Client: My target is a NigD-like C-terminal beta sandwich domain-containing protein from Bacteroidia. The site is mostly loops, with some helix and strand, and mixes acidic and hydrophobic residues.

The target sequence: MRRNFYLVWALLVVFASGCSMDNEESEYYQYTLGVVEGNSASTFMIFTDGGERLRPVEFQPTNYEIEEGKRVLARYSVIEESDSETYDYSVKLASISNVLTKQIVVANEEVRDTIGNDPVTINWLSIGNGYLNVDFAFWADSEPHYFDLVLDSTKQDKEGFITLNFHHNAKEDIKYMQYSGLISFPLEMLEDDAADSVKLLFTSKKEDNSIFTKELEYKYGEEE

My starting nanobody: QVQLQESGGGLVQAGGSLTLSCAVSGLISSIHTMGWFRQAPGKEREFVAAINWSTGSTYYTDSVKGRFTISRDNAKNTVFLQMNSLKPEDTAVYYCAAIDFSRSRRMRDPNSYGYWGQGTQVTVSS

Predicted starting complex, target first:
């Protein structure tokens, strides 16, 4: 049976630059990953990967539809620190967009046959809000590409680590231009309730066919 | 999806040793944790030992620490419970169990385990 793969759209993450280049609109701003809390444009918040709640009180007109629980990338500047018990900062929201969220795929024979192993470049990795965030680059032309994070609990590439393999399926597309993407993967399924954290070994195939590796720690227990 | 079969139970004298085996088949890549539980007549099923399949981390109930060792052989898809210095109190039916990645990870809680073997009897004579 053929596995359905999701279309991955490439999200180009531009370097954090100032606002408009006109002198009157220069403002400090920053990017954050987060999760939307609330369903209303007038009351929603962004719970950031840094553990802070942002309340947008000024924003550019957008077509963005507010939806509780959506994984987002937001660009914002701080207006003031809040005295409220419900949020930490009032912010000016310059932009907001959804981040593709995919579940970790458990390996089996069908997955191994269809997942692909085309090269990919890892730009950065982060863990926040119980997500592993993978920012990557790949060569493409016009066909959809698919990216998945795969787990096989029988593989022990390093003692004490959970190995995660990031796979790229280029669908035989031509390597014409380089694109970037950002995908978030929930990590809750990896939690071990007898521990406050688990160690992860992230792997992917590079353009030169060597293996990229990165050790990460997913902390989900109470701080001591 | 995951099938478990215990073996190695039997009658042994106090102070003796016994090795239990659990053959694992089906979708083995989906296993988060393998565990051993035991149930004596008239008692609730109790946690004995567990091993995180990916990391190899092991956990034991206090009454068996230092006497029992859980281990795995990935090539044979088998989990072992080596039981040394056996006591009459260790007499029970021993069950192999598994938590897959889709379930709660409370490894000491039998309700977290979605797959169970048939059980094997261990009897320790005084």
């Amino acid at each position: 049976m053929r596995r359905n793969f999701y279309l991955v759209w490439a999200l180009l993450v531009v370097f954090a630059s100032g606002c408009s280049m006109d002198n009157e609109e220069s403002e400090y701003y920053q990017y954050t990953l987060g999760v939307v809390e609330g369903n209303s444009a007038s009351t929603f918040m962004i719970f950031t990967d840094g553990g802070e709640r942002l309340r947008p009180v000024e924003f550019q007109p957008t077509n963005y539809e507010i939806e509780e629980g959506k994984r987002v990338l937001a660009r914002y500047s701080v207006i003031e620190e809040s005295d409220s018990e419900t949020y930490d900062y009032s912010v000016k929201l310059a932009s907001i967009s959804n981040v593709l969220t995919k579940q970790i795929v458990v390996a089996n024979e069908e997955v191994r046959d269809t997942i692909g192993n085309d090269p990919v470049t890892i730009n950065w990795l982060s863990i926040g809000n119980g997500y592993l965030n993978v920012d990557f680059a790949f060569w493409a032309d016009s066909e959809p590409h698919y990216f998945d994070l795969v787990l096989d609990s029988t593989k022990q590439d390093k003692e004490g680590f959970i190995t995660l393999n990031f796979h790229h399926n280029a669908k035989e597309d031509i390597k014409y231009m380089q694109y970037s993407g950002l995908i978030s993967f929930p990590l809750e399924m990896l939690e071990d309730d007898a521990a406050d954290s688990v160690k992860l070994l992230f792997t992917s195939k590079k353009e030169d066919n060597s293996i990229f590796t990165k050790e990460l720690e997913y902390k989900y227990g109470e701080e001591e | 999806q995951v099938q478990l079969q215990e073996s190695g139970g039997g009658l042994v004298q106090a102070g003796g040793s016994l090795t239990l085996s659990c053959a694992v088949s089906g979708l083995i890549s989906s296993i988060h944790t393998m565990g051993w539980f035991r149930q004596a007549p008239g008692k609730e099923r109790e946690f004995v030992a567990a091993i995180n399949w990916s990391t190899g981390s092991t956990y034991y109930t206090d009454s068996v620490k230092g006497r029992f060792t859980i281990s795995r052989d990935n090539a044979k898809n088998t989990v072992f419970l080596q039981m040394n210095s056996l006591k009459p109190e260790d007499t029970a039916v021993y069950y192999c169990a598994a938590i897959d990645f889709s379930r709660s990870r409370r490894m000491r809680d039998p309700n977290s385990y979605g797959y169970w073997g048939q059980g094997t009897q261990v009897t320790v004579s005084s």

Consultant: Every structure and binding change here is a prediction, not a measurement. Numbering is sequential along each chain. The nanobody's CDR1 lies along target S153, CDR2 reaches target I162, and CDR3 covers target M189 to A194. Each step is compared with the working design, the best so far.

Client: Summarise the binding consequence of I31Y with F101I.

Consultant: Greatly reduced predicted binding. Binder I31, in CDR1, hydrogen-bonds through its backbone to target S153, while F101, in CDR3, rests against target L151, S153, M189 and L190. The variant cannot be placed reliably, and neither replacement can be singled out.

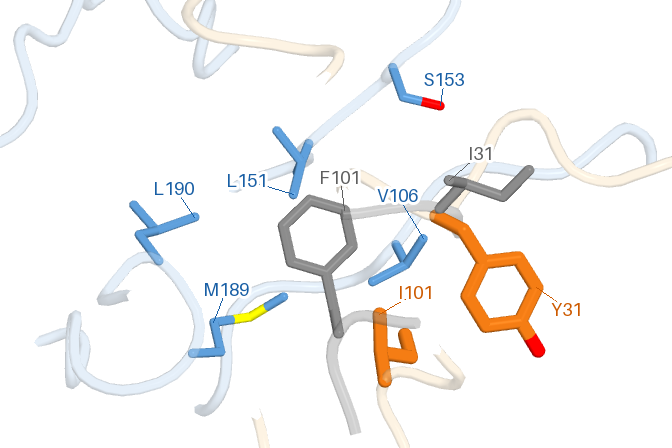
I31Y and F101I near target V106, L151, S153, M189 and L190, with old side chains gray, new ones orange and target residues blue. Only one of the repeated predictions is pictured each time, with dashes for its possible hydrogen bonds; some don't hold up in repeat predictions, and the text doesn't count them.

Client: Is I31N alone a gain-of-affinity replacement?

Consultant: No, predicted affinity falls sharply, with no dependable binding arrangement. Asparagine could still offer the backbone bond, so I infer that isoleucine's hydrophobic side chain helps position the loop.

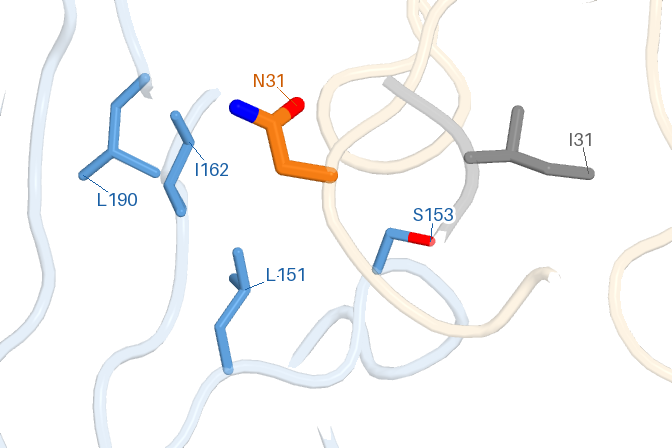
I31N laid onto the earlier design's pose, near target L151, S153, I162 and L190.

Client: Say what F101M with R105F does to the interaction.

Consultant: It loosens the modelled interaction greatly, leaving the new contacts uncertain. CDR3 gives up both its ring on the hydrophobic patch and an arginine beside target M189 and acidic E191. Either loss could matter.

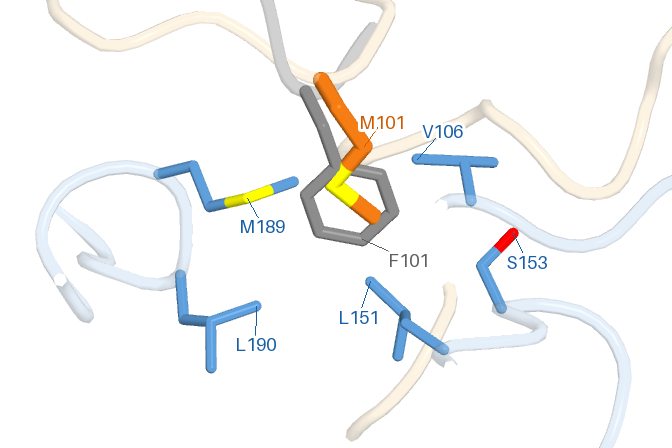
F101M among target V106, L151, S153, M189 and L190.

Client: Is M107I expected to enhance or reduce affinity?

Consultant: It is expected to enhance it, and joins the working design. This CDR3 residue keeps its backbone bond to target D193 and contact with A194, and now touches D192. Elsewhere, binder H32 gains a bond to target L190's backbone and binder F101 reaches target V106, though binder N52, T55 and Y59 lose hydrogen bonds. The stiffer, branched side chain may seat the loop better.

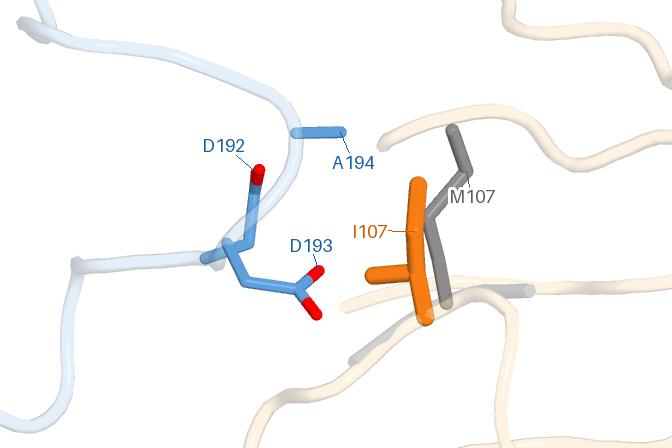
M107I beside target D192, D193 and A194.

Client: In what direction, if any, would R106K move binding?

Consultant: Predicted binding stays about level, so R106 remains. Either positive side chain in this CDR3 position lies against target D193, suiting its negative charge.

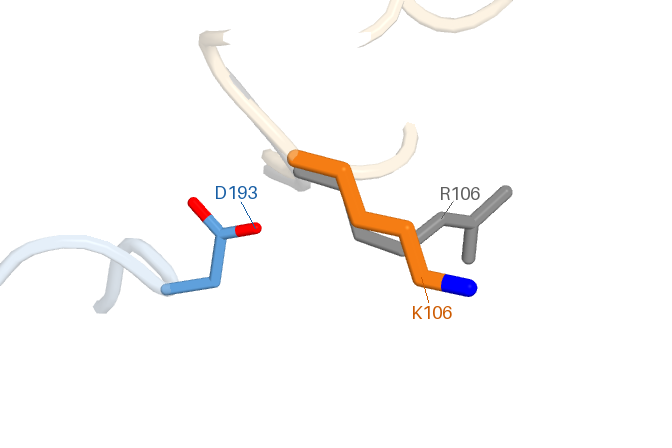
R106K beside target D193.

Client: What is the binding consequence of S54A?

Consultant: Essentially unaltered predicted binding, so S54 stays. This CDR2 serine only grazes target S153, Q156, F161 and I162. Alanine contacts S153 and bonds through its backbone to Q156, without evident benefit.

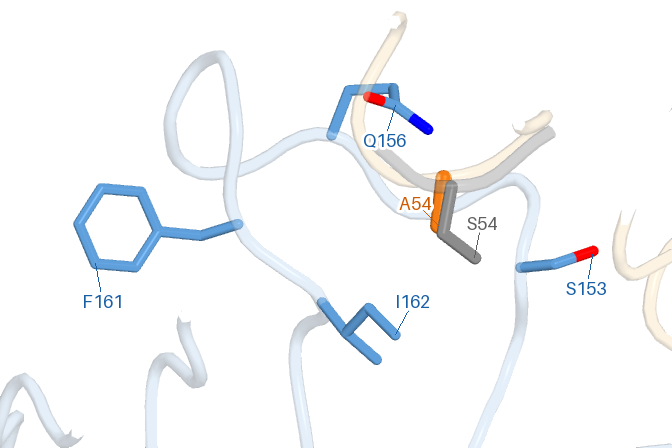
S54A near target S153, Q156, F161 and I162.

Client: Does S29G with R105P gain affinity?

Consultant: No, it reduces predicted affinity. In CDR1, glycine keeps the backbone bonds to target S153 but loses serine's bond to A107 and contact with D152. In the working design, R105 hydrogen-bonds to the target backbone at E188, M189, E191 and D193; proline merely brushes E191 and D193. Proline cannot donate hydrogen bonds, but either replacement may be responsible.

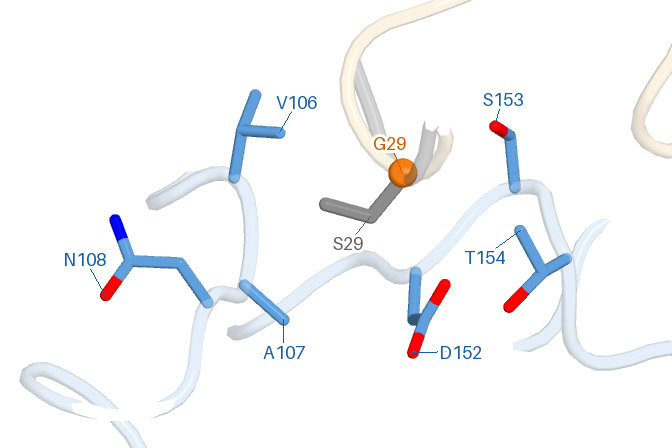
S29G near target A107, D152 and S153.

Client: What does S54G do to the interaction?

Consultant: Nothing notable; the modelled interaction holds, and the working design is unchanged. Glycine trades serine's glancing contacts for a backbone bond to target Q156, suggesting the hydroxyl is dispensable.

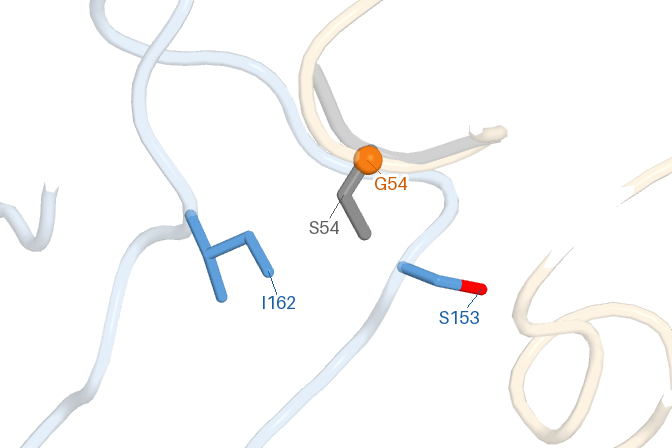
S54G near target S153 and I162.

Client: Should S30V with R106H enhance or reduce affinity?

Consultant: The pair is expected to reduce it. CDR1 position 30 skims target V106 and S153 either way. Histidine keeps the contact with target D193 and adds a hydrogen bond, but binder S29 and H32 lose bonds to the backbones of target S153 and L190. Losing positive charge may contribute.

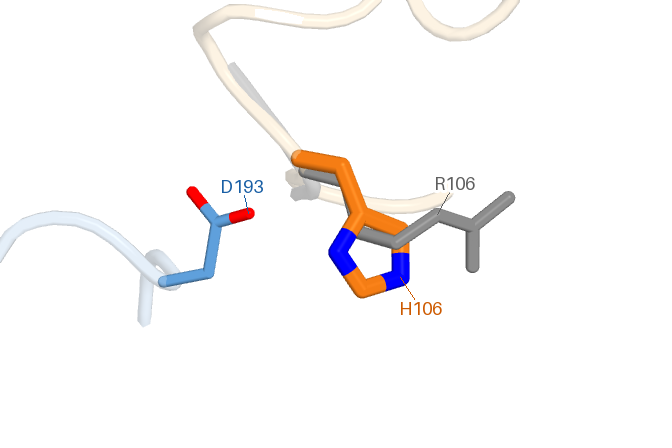
R106H beside target D193.

Client: Which way would H32Y with R108W move binding?

Consultant: Steeply downward in the prediction, with no trustworthy placement. Binder H32, in CDR1, bonds to the backbone of target L190 and E191 and touches D192, whereas R108, in CDR3, hardly reaches target A194. Tyrosine may be too bulky there, though its effect is not isolated.

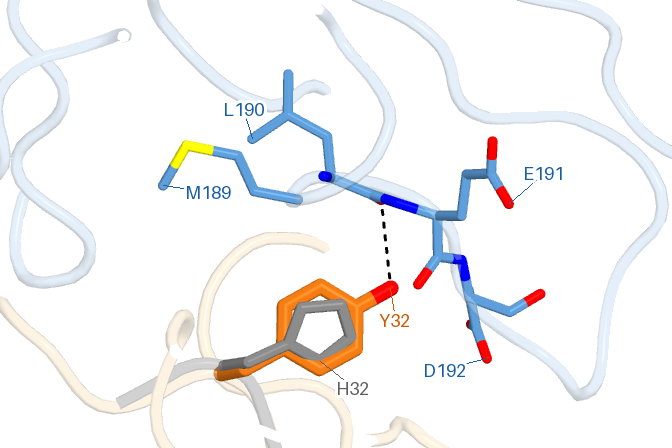
H32Y near target M189, L190, E191 and D192.

Client: Summarise the consequence of H32F with R106Y.

Consultant: Much weaker predicted binding, again without a reliable complex. Phenylalanine lacks histidine's hydrogen-bonding nitrogens, and tyrosine removes the positive charge beside target D193. Both are plausible causes.

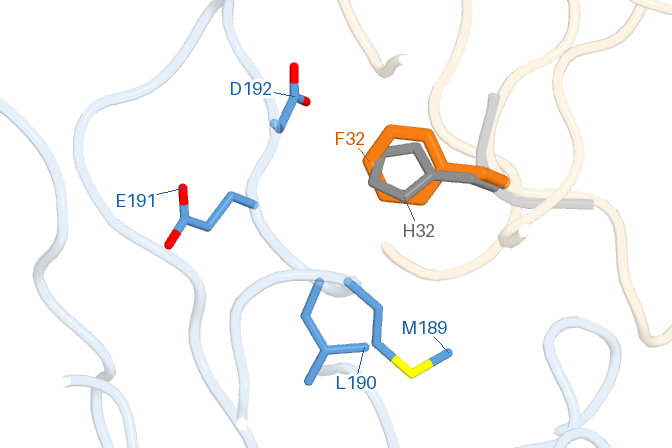
H32F near target M189, L190, E191 and D192.

Client: Is T55S with R106S a gain in affinity?

Consultant: No, predicted affinity drops. In CDR2, S55 exchanges threonine's contact with target I162 for F161 and adds backbone bonds to Q156 and G160. Binder S106 hydrogen-bonds to target D193 but no longer rests against it, and binder S29 and H32 lose bonds. The new bonds apparently cannot offset these losses.

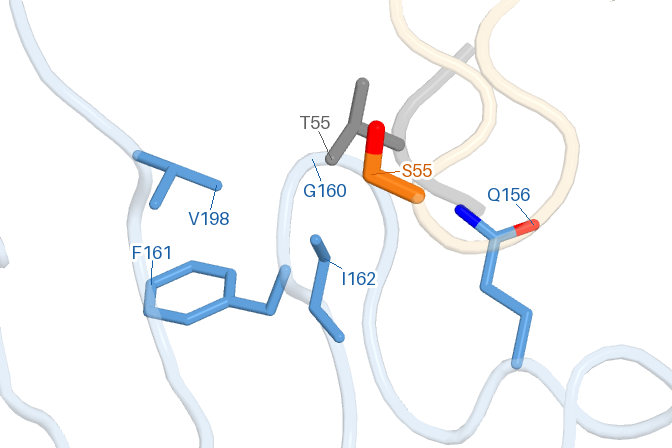
T55S near target Q156, G160, F161 and I162.

Client: Say what L27W with I28V does to the interaction.

Consultant: It tightens the predicted interaction, and both CDR1 replacements are kept. Leucine touches only target N108; tryptophan also covers V106 and hydrogen-bonds to A107's backbone. Valine preserves isoleucine's contacts with target S153 and T154. Binder S29 swaps its bond to target A107 for bonds to R112 and D152. The broad indole seems to suit this surface, but the credit belongs to the pair.

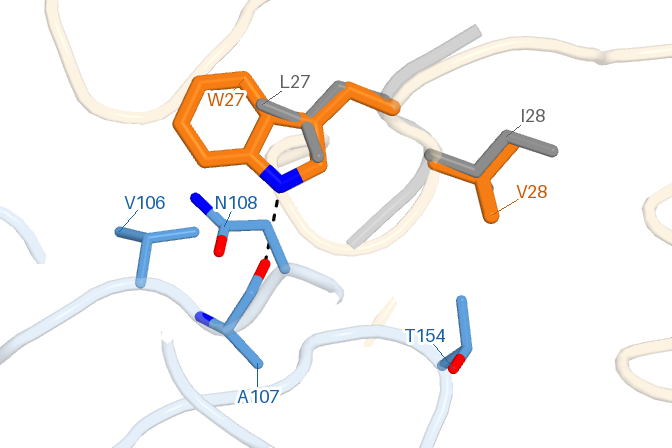
L27W and I28V near target V106, A107, N108 and T154.

Client: Is S54P with R106K expected to be enhancing or reducing?

Consultant: Expected to be enhancing, and both enter the working design. Binder S54 by now bonds to target S153's backbone and touches I162; proline gives up that bond and nestles against both. Lysine stays against target D193, while binder H32 loses its bond to target L190. Since R106K alone is neutral in an earlier design, proline is the likelier contributor, perhaps stiffening CDR2 as alanine and glycine cannot.

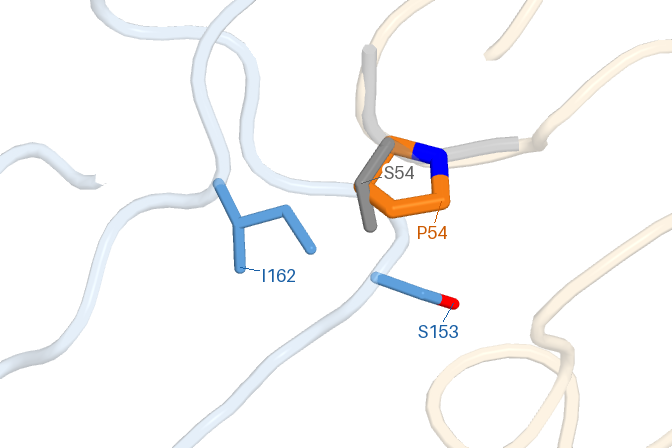
S54P near target S153 and I162.

Client: In what direction would I31V with H32N move binding?

Consultant: Far downward, by prediction. Valine retains the backbone bond to target S153, but asparagine loses histidine's contact with D192 and scarcely meets M189. Binder W53 also parts from target T154, and binder R105 loses its bond to target E188's backbone. The smaller side chains may leave neighbouring loops less supported.

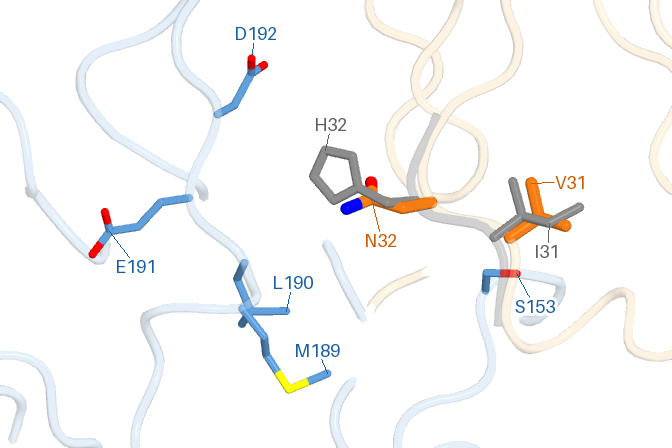
I31V and H32N near target S153, M189, L190, E191 and D192.

Client: Which design is best overall?

Consultant: The one carrying L27W, I28V, S54P, R106K and M107I. It is predicted to bind far better than the start, with a confidently modelled interface.

Its sequence: QVQLQESGGGLVQAGGSLTLSCAVSGWVSSIHTMGWFRQAPGKEREFVAAINWPTGSTYYTDSVKGRFTISRDNAKNTVFLQMNSLKPEDTAVYYCAAIDFSRSRKIRDPNSYGYWGQGTQVTVSS

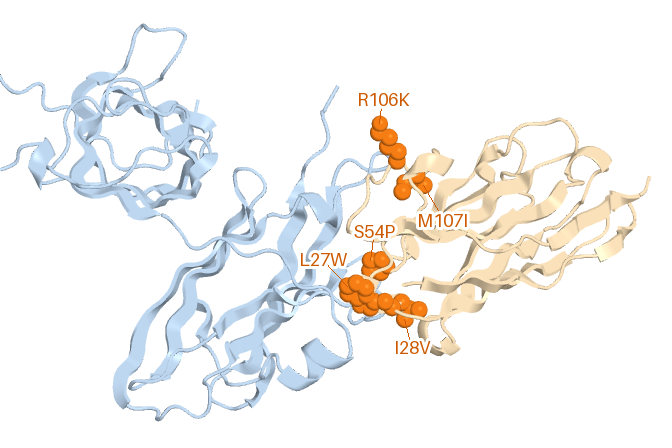
The final complex, with the target pale blue, the binder pale orange and side chains differing from the start as orange spheres.

Client: What does this target want from a binder?

Consultant: In CDR1, the predictions favor backbone bonds to target S153, a broad aromatic W27 paired with V28, and a small, hydrogen-bonding S29. In CDR2, they favor rigid P54 and branched T55 against target I162. In CDR3, they favor aromatic F101 on the hydrophobic patch, R105 bonding to the target backbone, a positive residue at 106 beside target D193, and branched, hydrophobic I107.

They argue against making binder I31 polar. They also favor leaving H32, F101 and R105 alone and keeping the charge at 106, although that evidence comes only from paired replacements. An added hydrogen bond does not by itself promise better predicted binding.